User: The target is nucleoside 2-deoxyribosyltransferase from Eubacteriales, and the binder is a nanobody.
Target sequence: MFIDKNGVVRMPKAYLAGTEIFYPDSKETQKKYHALCEKYGFIGFYPEDEAPEDEYAEYVKKDDSLHEMEMQLFTHDLNHIKRTDIIIANLNDYRGNEPDSGTAVECGLAWGYGHRCFAFIDDARPMKERFKGVKKVREDGTVTDKDGAKLEDFDSPLNLMFCDFTIFEGNFEDALKGIRKIFNEELIAAGYQPFEVK
Starting nanobody, the first parent sequence: QVQLVESGGGLVQAGGSLRLSCAASGSTISDKVMGWYRQAPGKQRELVAAITSYDGTLYADSVKGRFTLSRDNAKNTVYLQMNSLKPEDTAVYYCNVESWIDYWGQGTQVTVSS

Predicted starting complex, target first:
Amino acid sequence: MFIDKNGVVRMPKAYLAGTEIFYPDSKETQKKYHALCEKYGFIGFYPEDEAPEDEYAEYVKKDDSLHEMEMQLFTHDLNHIKRTDIIIANLNDYRGNEPDSGTAVECGLAWGYGHRCFAFIDDARPMKERFKGVKKVREDGTVTDKDGAKLEDFDSPLNLMFCDFTIFEGNFEDALKGIRKIFNEELIAAGYQPFEVK
Amino acid sequence: QVQLVESGGGLVQAGGSLRLSCAASGSTISDKVMGWYRQAPGKQRELVAAITSYDGTLYADSVKGRFTLSRDNAKNTVYLQMNSLKPEDTAVYYCNVESWIDYWGQGTQVTVSS
């Protein structure tokens, strides 16, 4: 439950961005995330929602080229993002010291559509403290990686392009709790009781 | 194809009670978010009460302590018990399922006379 941009109180539709879809337990995570969304008063959209293997097989018939398959999947995900009110992104490091690139693109799209933007990470220390690997320091005190490239120093755990995201330290449920608190404060101000989590 | 049918509306004196029912077909409600909205003439449709599959609830301040939302999963039905009715509660009441595609009933008129 939240107040949409038209002042209507309803269930927030949340795009659930992250690399969970690539793991062998993705379907179990999908069920868990849907249950958590329901518990905290959200409608969650996991990237494969409304497009199970049978639905994807229908869209990406065996006559399609690999590029046509990519374009159909991309368009499907883009339409999911457009139809949501908020994004909740897993911005933990994926295959390095940065979030998944696909997740980062989805975050940019959601922000561009005017969505409210939220993220969670396990370690919310400033980037120069969180960075894994060899660090160097220039004479002027600038912290760099092993190759001399600067680490950003805005007291933020993530690249500056995420600066308009509300970041929660913890897991997906911790993010839902944090967002529920924010939305309940707004609901109370608008003449509603807070949403009661059971 | 989800269909929602509201019943239990009518004319009642101020201070009276009504029980609205919303029977769902084409899907089970046990895993759904169910809500009651109302719309008075010339006003925007507003949420009155909502209940999640985990029995999490939201009520408008204007109905707190007077209205109670409940579900009966075995009957695939949600109820709105409305007590201590006021003329200000006069509206068309709509049942709703919130999902990718929101489903709405046709509405039931509640009229509270002073």
């Amino acid at each position: 439950m939240f107040i949409d941009k038209n002042g209507v109180v309803r269930m927030p539709k949340a795009y659930l961005a992250g690399t969970e879809i690539f793991y062998p337990d993705s379907k179990e995570t999908q069920k868990k995330y849907h249950a958590l969304c329901e518990k905290y008063g959200f409608i969650g959209f996991y990237p494969e929602d409304e497009a199970p293997e049978d639905e994807y097989a229908e869209y990406v018939k065996k006559d399609d080229s690999l590029h046509e398959m990519e374009m159909q999947l991309f368009t499907h995900d883009l339409n999911h993002i457009k139809r949501t009110d908020i994004i909740i992104a897993n911005l933990n490091d994926y295959r390095g010291n940065e979030p998944d690139s696909g997740t980062a693109v989805e975050c940019g799209l959601a922000w561009g559509y005017g969505h409210r933007c939220f993220a969670f990470i396990d370690d919310a220390r400033p980037m120069k403290e969180r960075f894994k690997g060899v660090k160097k320091v220039r004479e002027d005190g600038t912290v760099t990686d092993k190759d001399g490239a600067k680490l950003e120093d805005f007291d933020s755990p993530l690249n500056l392009m995420f600066c308009d995201f509300t970041i929660f330290e913890g897991n997906f449920e911790d993010a839902l709790k944090g967002i529920r608190k924010i939305f309940n404060e707004e609901l109370i101000a608008a003449g509603y009781q807070p949403f009661e989590v059971k | 194809q989800v269909q929602l049918v509201e019943s239990g509306g009518g004319l009642v004196q101020a201070g009276g009670s009504l029980r609205l029912s919303c029977a769902a077909s084409g899907s089970t409600i046990s895993d759904k978010v169910m809500g009651w909205y109302r719309q008075a003439p010339g006003k925007q449709r507003e949420l009155v009460a909502a209940i999640t599959s985990y029995d999490g609830t939201l009520y408008a301040d204007s109905v707190k302590g007077r209205f109670t939302l409940s579900r009966d999963n075995a009957k695939n039905t949600v109820y709105l018990q409305m007590n201590s009715l006021k003329p200000e509660d006069t509206a068309v009441y709509y049942c709703n399922v919130e999902s990718w595609i929101d489903y709405w009933g046709q509405g039931t008129q509640v009229t509270v006379s002073s």
Every structure here is a computed model, and every verdict on binding comes from interface scores on such models, not from an experiment. Numbering each chain straight through from its first residue, round 1 combines G56Y and Y59F, both in the binder's CDR2. How does the pair do?

Reply: It ranks far worse than the parent sequence, which stays in place. In the parent, G56 only grazes the target's F195, E196 and K198, while Y59 pairs backbone to backbone with the target's Q193. With both mutations, the model no longer settles on a reliable placement. Bulk at 56 may be hard to fit, but the pair can't tell us which mutation does the harm.

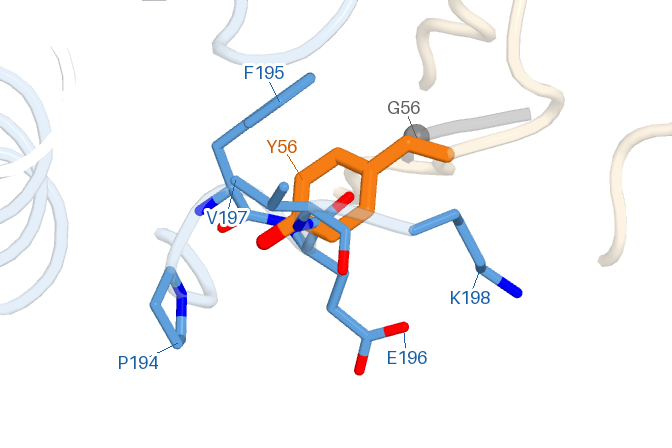
G56Y laid onto the earlier design's pose, with the old side chain gray, the new one orange and target residues P194, F195, E196, V197 and K198 blue. The close-ups each come from a single predicted structure, whose polar contacts are dashed; the text follows the consensus of the predictions, so the two can differ.

User: Round 2 returns to position 59 with Y59D and adds D102Y in CDR3. What happens?

Reply: Predicted affinity decreases sharply, so neither mutation is kept. D102 starts out in a salt bridge with the target's K13, and tyrosine has no negative charge to replace it. Y59 again starts with its backbone pairing to Q193. The variant has no dependable pose, so its new contacts can't be read, and the two effects can't be separated.

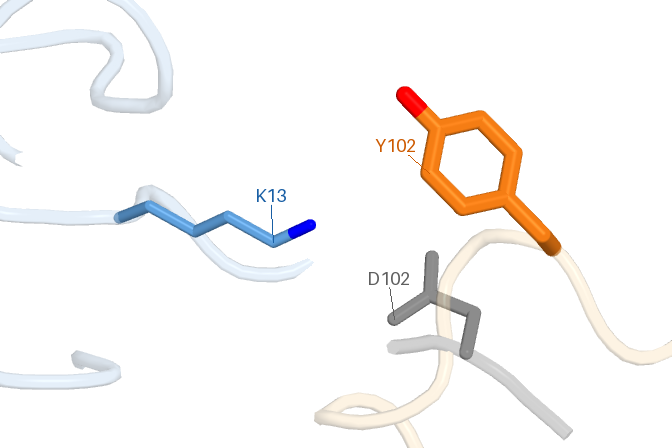
D102Y laid onto the earlier design's pose, with target residue K13 drawn.

User: Round 3 is a single mutation, L58K, in CDR2. Does a lysine work there?

Reply: It is computed to be strongly unfavorable, and the parent sequence stands. L58 rests against the target's M1, Y192 and F195, a largely greasy patch. Lysine brings a positive charge, which probably sits poorly among those side chains. The model finds no trustworthy pose for this variant either.

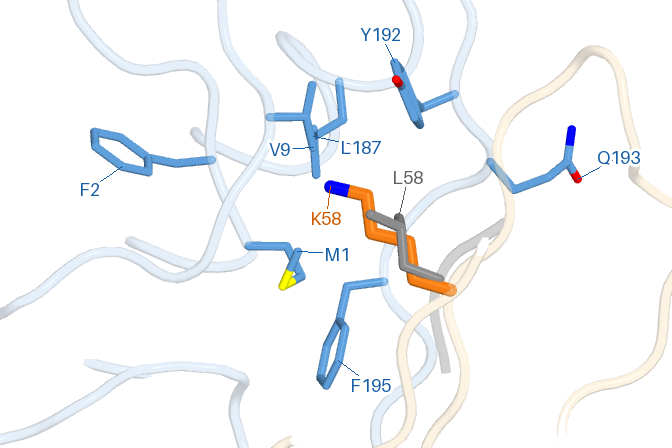
L58K laid onto the earlier design's pose, with target residues M1, F2, V9, L187, Y192, Q193 and F195 drawn.

User: Round 4 moves to the middle of CDR3 with W100R. The tryptophan touches the target's F45, E50, H80 and R83. What does arginine do?

Reply: This one scores far above the parent sequence and replaces it. R100 still lies against F45, and it now contacts D49 and forms a salt bridge with it. The likely reason is charge: a positive side chain suits this acidic neighbor. Nearby contacts shift too, with binder residue Q44 now meeting the target's V8, and Y54 trading A35 and E38 for K198.

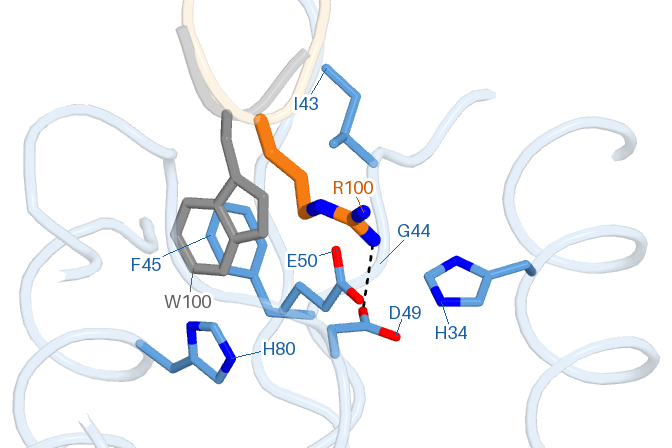
W100R, with target residues H34, I43, G44, F45, D49, E50 and H80 drawn.

User: Round 5 takes that new arginine away again, with R100G. Is the side chain needed?

Reply: The predictions say it helps, because the glycine variant ranks worse and the parent keeps R100. G100 has no lasting contact with the target, so both the F45 contact and the D49 salt bridge disappear. Q44 also loses its hydrogen bond to the backbone of the target's N6. Glycine has no side chain to offer, which plausibly explains the drop.

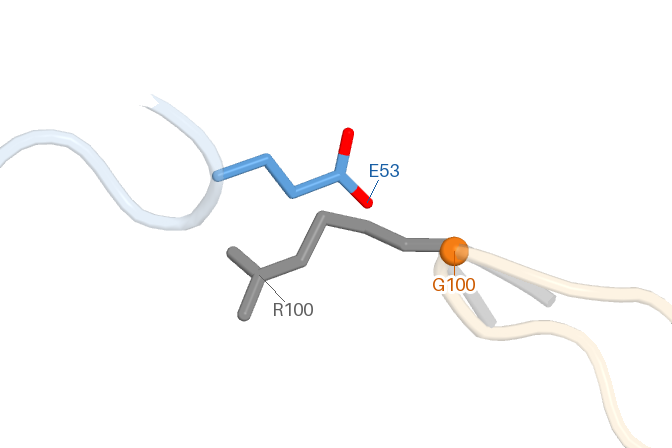
R100G, with the old binder laid onto the new pose and target residue E53 drawn.

User: In round 6, Y54P and Y59W come together in CDR2. Y54 currently bonds to the backbone of the target's K39 and touches K198. What does the pair do?

Reply: The pair is a better predicted binder, and both mutations carry forward. P54 makes no lasting contact, so Y54's interactions are given up. W59 keeps the backbone pairing with Q193. Elsewhere, the side chain of E98 gains a hydrogen bond to the backbone of the target's M11. The contacts don't show which mutation brings the improvement.

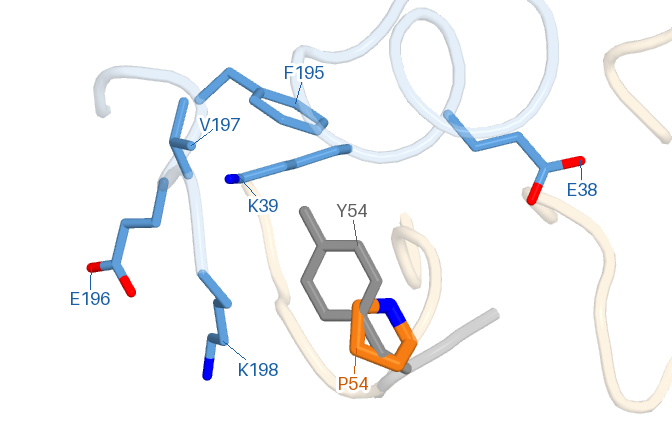
Y54P, with target residues E38, K39, F195, E196, V197 and K198 drawn.

User: Round 7 tries L58Y in CDR2 with I101G in CDR3. L58 now touches the target's M1, Q193 and F195, and I101 touches P52. How does this variant fare?

Reply: Much worse; it ranks far below the parent sequence, which is unchanged. Y58 keeps only a faint touch on Q193, and G101 has just light contacts around P52. L47, a framework residue, also loses its backbone hydrogen bond to Y192. Less greasy contact on both sides may be the cause, though the shares can't be divided.

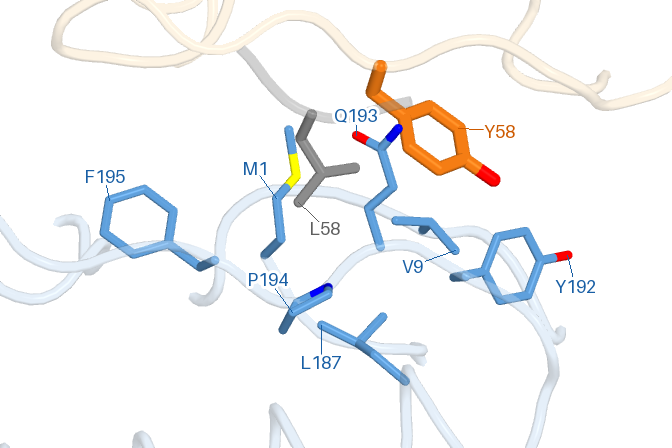
L58Y, with target residues M1, V9, L187, Y192, Q193, P194 and F195 drawn.

User: Round 8 pairs V33Y, in CDR1, with W59D. V33 sits against the target's M11. What is the result?

Reply: Predicted affinity falls steeply, and both mutations are dropped. The model gives no reliable pose, so the fate of the M11 contact and the Q193 pairing is unknown. Tyrosine is much larger than valine and may crowd M11, but W59D changes at the same time and could be just as responsible.

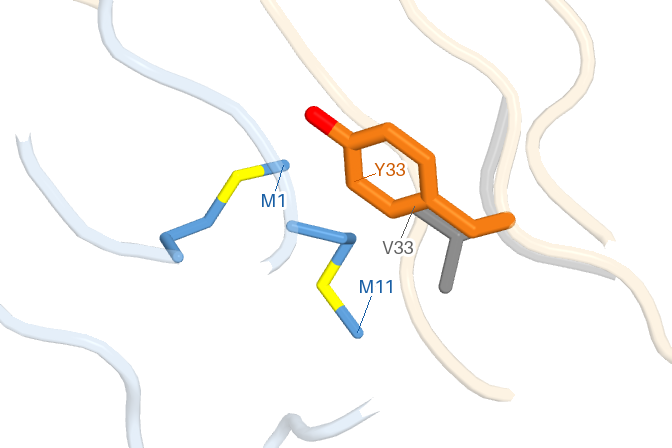
V33Y laid onto the earlier design's pose, with target residues M1 and M11 drawn.

User: Round 9 isolates position 33 with a smaller step, V33L. Does leucine fit?

Reply: No better: it is computed to be far less favorable than valine, so V33 remains. Oddly, L33 still touches M11. The clearest loss is elsewhere, where L58 no longer reaches F195. Leucine's extra size may disturb the fit, but the contacts alone don't account for so large a drop.

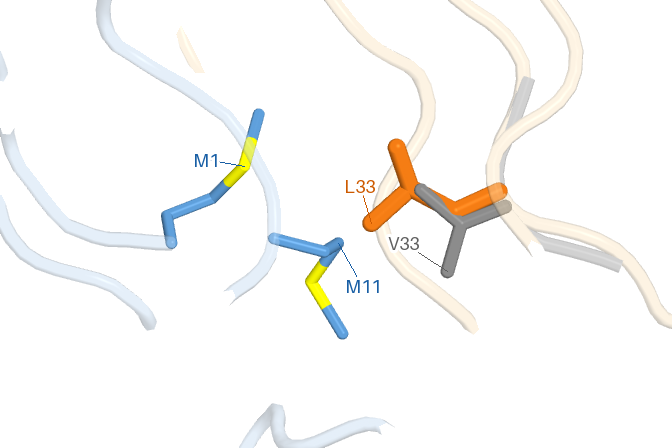
V33L, with target residues M1 and M11 drawn.

User: Round 10 tests D102G in CDR3, which removes the partner of K13. What follows?

Reply: A far poorer predicted binder, so D102 is kept. Glycine has no side chain and no charge, and the salt bridge with the target's K13 goes with nothing steady in its place. E98 also loses its bond to the backbone of M11. Losing the whole side chain is a reasonable explanation, though those changes arrive together.

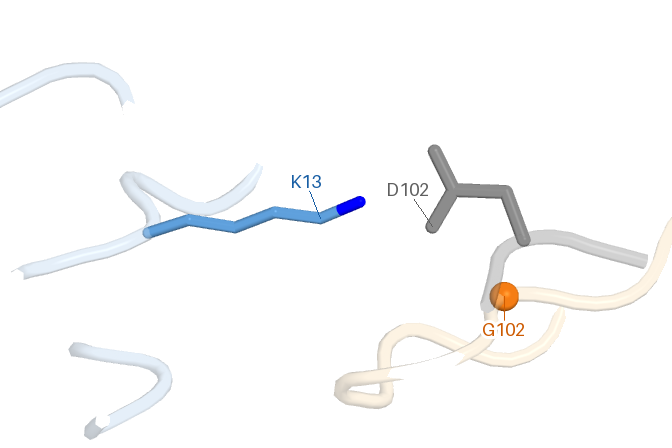
D102G, with target residue K13 drawn.

User: Round 11 is D55G in CDR2. D55 has no steady contact with the target. Can changing it matter?

Reply: It does in the model: the variant scores above the parent sequence and takes its place. G55 itself only brushes K198. Around it, P54 now meets the target's E38, and T57 gains a backbone pairing and a side-chain hydrogen bond with E196, while K64 loses its bond to Q193. Why removing the aspartate leads to this isn't clear from the contacts.

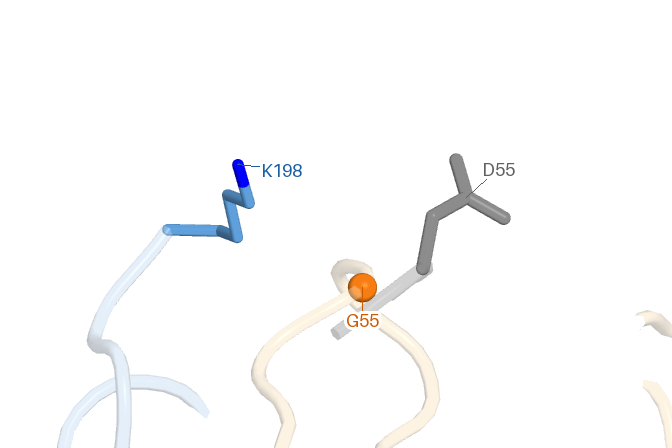
D55G, with target residue K198 drawn.

User: Round 12 goes smaller at position 33, with V33A. How does alanine compare?

Reply: It comes out level with the parent sequence, so valine stays. A33 still touches M11, and A50 picks up a contact with M1. Against that, Y37 loses its hydrogen bond to the backbone of the target's V9, and E98 loses its bond to M11. Small side chains seem to be tolerated here where the larger leucine is not.

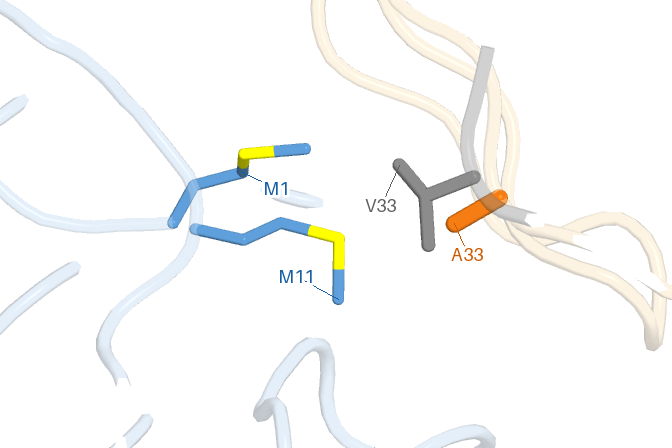
V33A, with target residues M1 and M11 drawn.

User: Round 13 joins W59N with R100H. R100 currently contacts F45 and holds D49 in a salt bridge. What changes?

Reply: Predicted affinity barely moves, and neither mutation is adopted. N59 keeps the backbone pairing with Q193. H100 still touches F45 and D49 and bonds to the backbone of the target's G44, but the salt bridge is gone. The new polar bond may offset that loss, although the paired change at 59 leaves this uncertain.

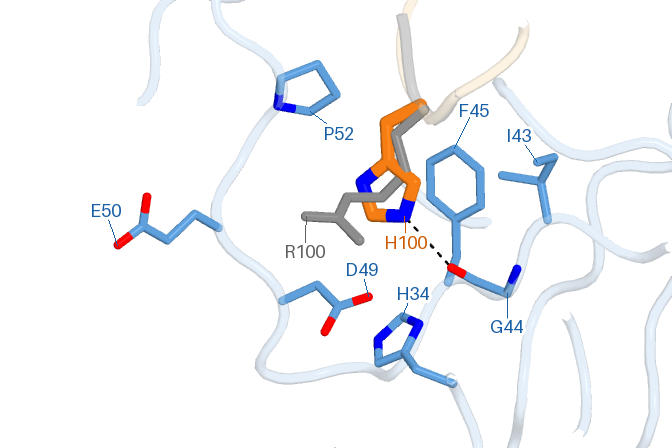
R100H, with target residues H34, I43, G44, F45, D49, E50 and P52 drawn.

User: Round 14 takes two CDR3 positions together, S99A and D102S. Does serine do any better than glycine at 102?

Reply: Here the variant is about even with the parent sequence, which is retained. S102 only grazes K13, so the salt bridge is lost again, yet without the large penalty of D102G. Serine at least keeps a small polar side chain. A99 has the same light contacts with K13 and I43 as S99. New bonds elsewhere, such as K64 to Q193, may also compensate.

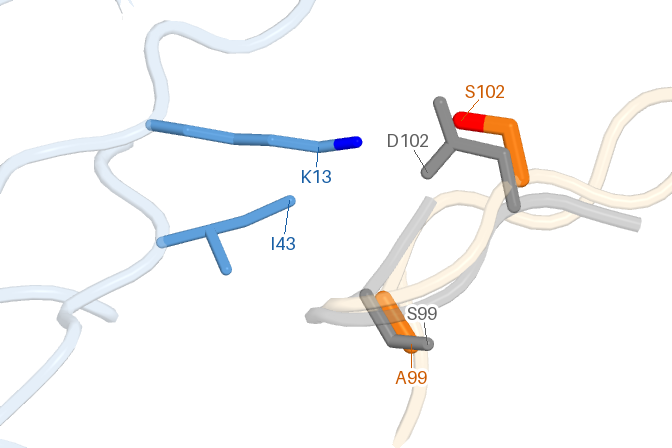
S99A and D102S, with target residues K13 and I43 drawn.

User: Round 15 puts glutamine at two CDR3 positions, E98Q and R100Q. What does that do?

Reply: The double mutant ranks better and becomes the parent sequence. Q98 preserves both the contact with M11 and the bond to its backbone, without the negative charge. Q100 gives up the salt bridge but bonds to D49 and to the backbone of G44, still touching F45. Glutamine's polar side chain appears well suited to these partners, though the gain can't be assigned to either position.

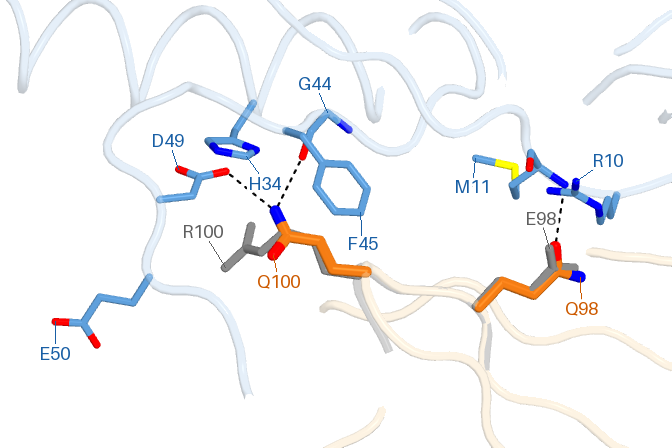
R100Q and E98Q, with target residues R10, M11, H34, G44, F45, D49 and E50 drawn.

User: Round 16 combines G55E and L58R in CDR2. L58 now touches M1, L187, Y192 and F195. What is the outcome?

Reply: It is strongly unfavorable in the predictions, and the parent stands. The binder takes up a different pose, in which R58 meets G7 and V8 and bonds to the backbone of N6, while E55 only skims Q193. A charged side chain probably doesn't suit the greasy patch that L58 occupies, but G55E may contribute.

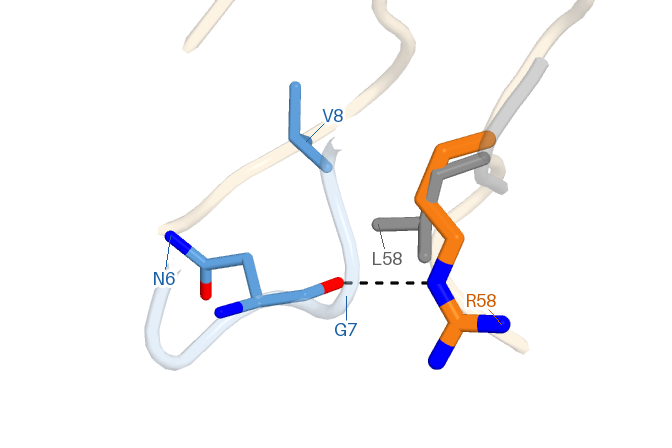
L58R, with the old binder laid onto the new pose and target residues N6, G7 and V8 drawn.

User: Round 17 is S53K, also in CDR2, where serine lightly touches the target's E38. Does lysine help?

Reply: It makes no real difference to the predicted ranking, so S53 stays. K53 does gain a salt bridge with E38, as opposite charges would allow. The contacts don't explain why this adds nothing overall.

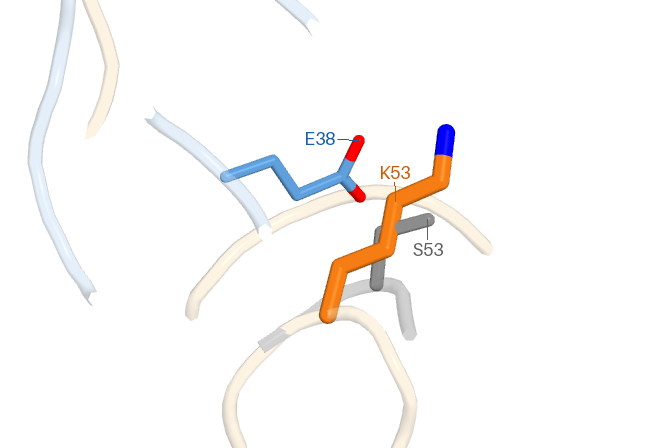
S53K, with target residue E38 drawn.

User: Which sequence is the overall best, and how does it compare with the start?

Reply: The best is the parent sequence set in round 15. Relative to the start it carries Y54P, D55G, Y59W, E98Q and W100Q, and it ranks far better in the predictions.
Final sequence: QVQLVESGGGLVQAGGSLRLSCAASGSTISDKVMGWYRQAPGKQRELVAAITSPGGTLWADSVKGRFTLSRDNAKNTVYLQMNSLKPEDTAVYYCNVQSQIDYWGQGTQVTVSS

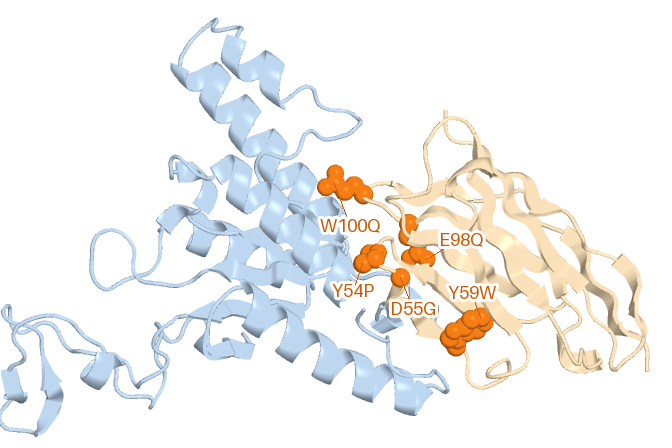
The whole final complex, with the target pale blue, the binder pale orange and the side chains that differ from the start shown as orange spheres.

User: What does this target want from a binder?

Reply: The predictions favor a greasy side chain at 58, against M1, L187, Y192 and F195. Leucine is the best seen; lysine alone fails, and tyrosine and arginine fail in pairs. Position 33, facing M11, favors something small: valine or alanine, not leucine.

At 100, a polar side chain that reaches D49 while touching F45 is favored. Arginine clearly beats tryptophan and glycine, and glutamine does well alongside E98Q. At 98, glutamine keeps the bond to M11's backbone. At 102, aspartate pairs with K13 and glycine is best avoided; serine holds level, but only tested with S99A.

Position 59 pairs with Q193 through its backbone. Tryptophan and asparagine keep that pairing, while aspartate appears only in failed pairs. Glycine is favored over aspartate at 55, and an added charge at 53 brings no predicted benefit. D61 and K64, untested here, also hold Q193, so leaving them alone is the cautious choice.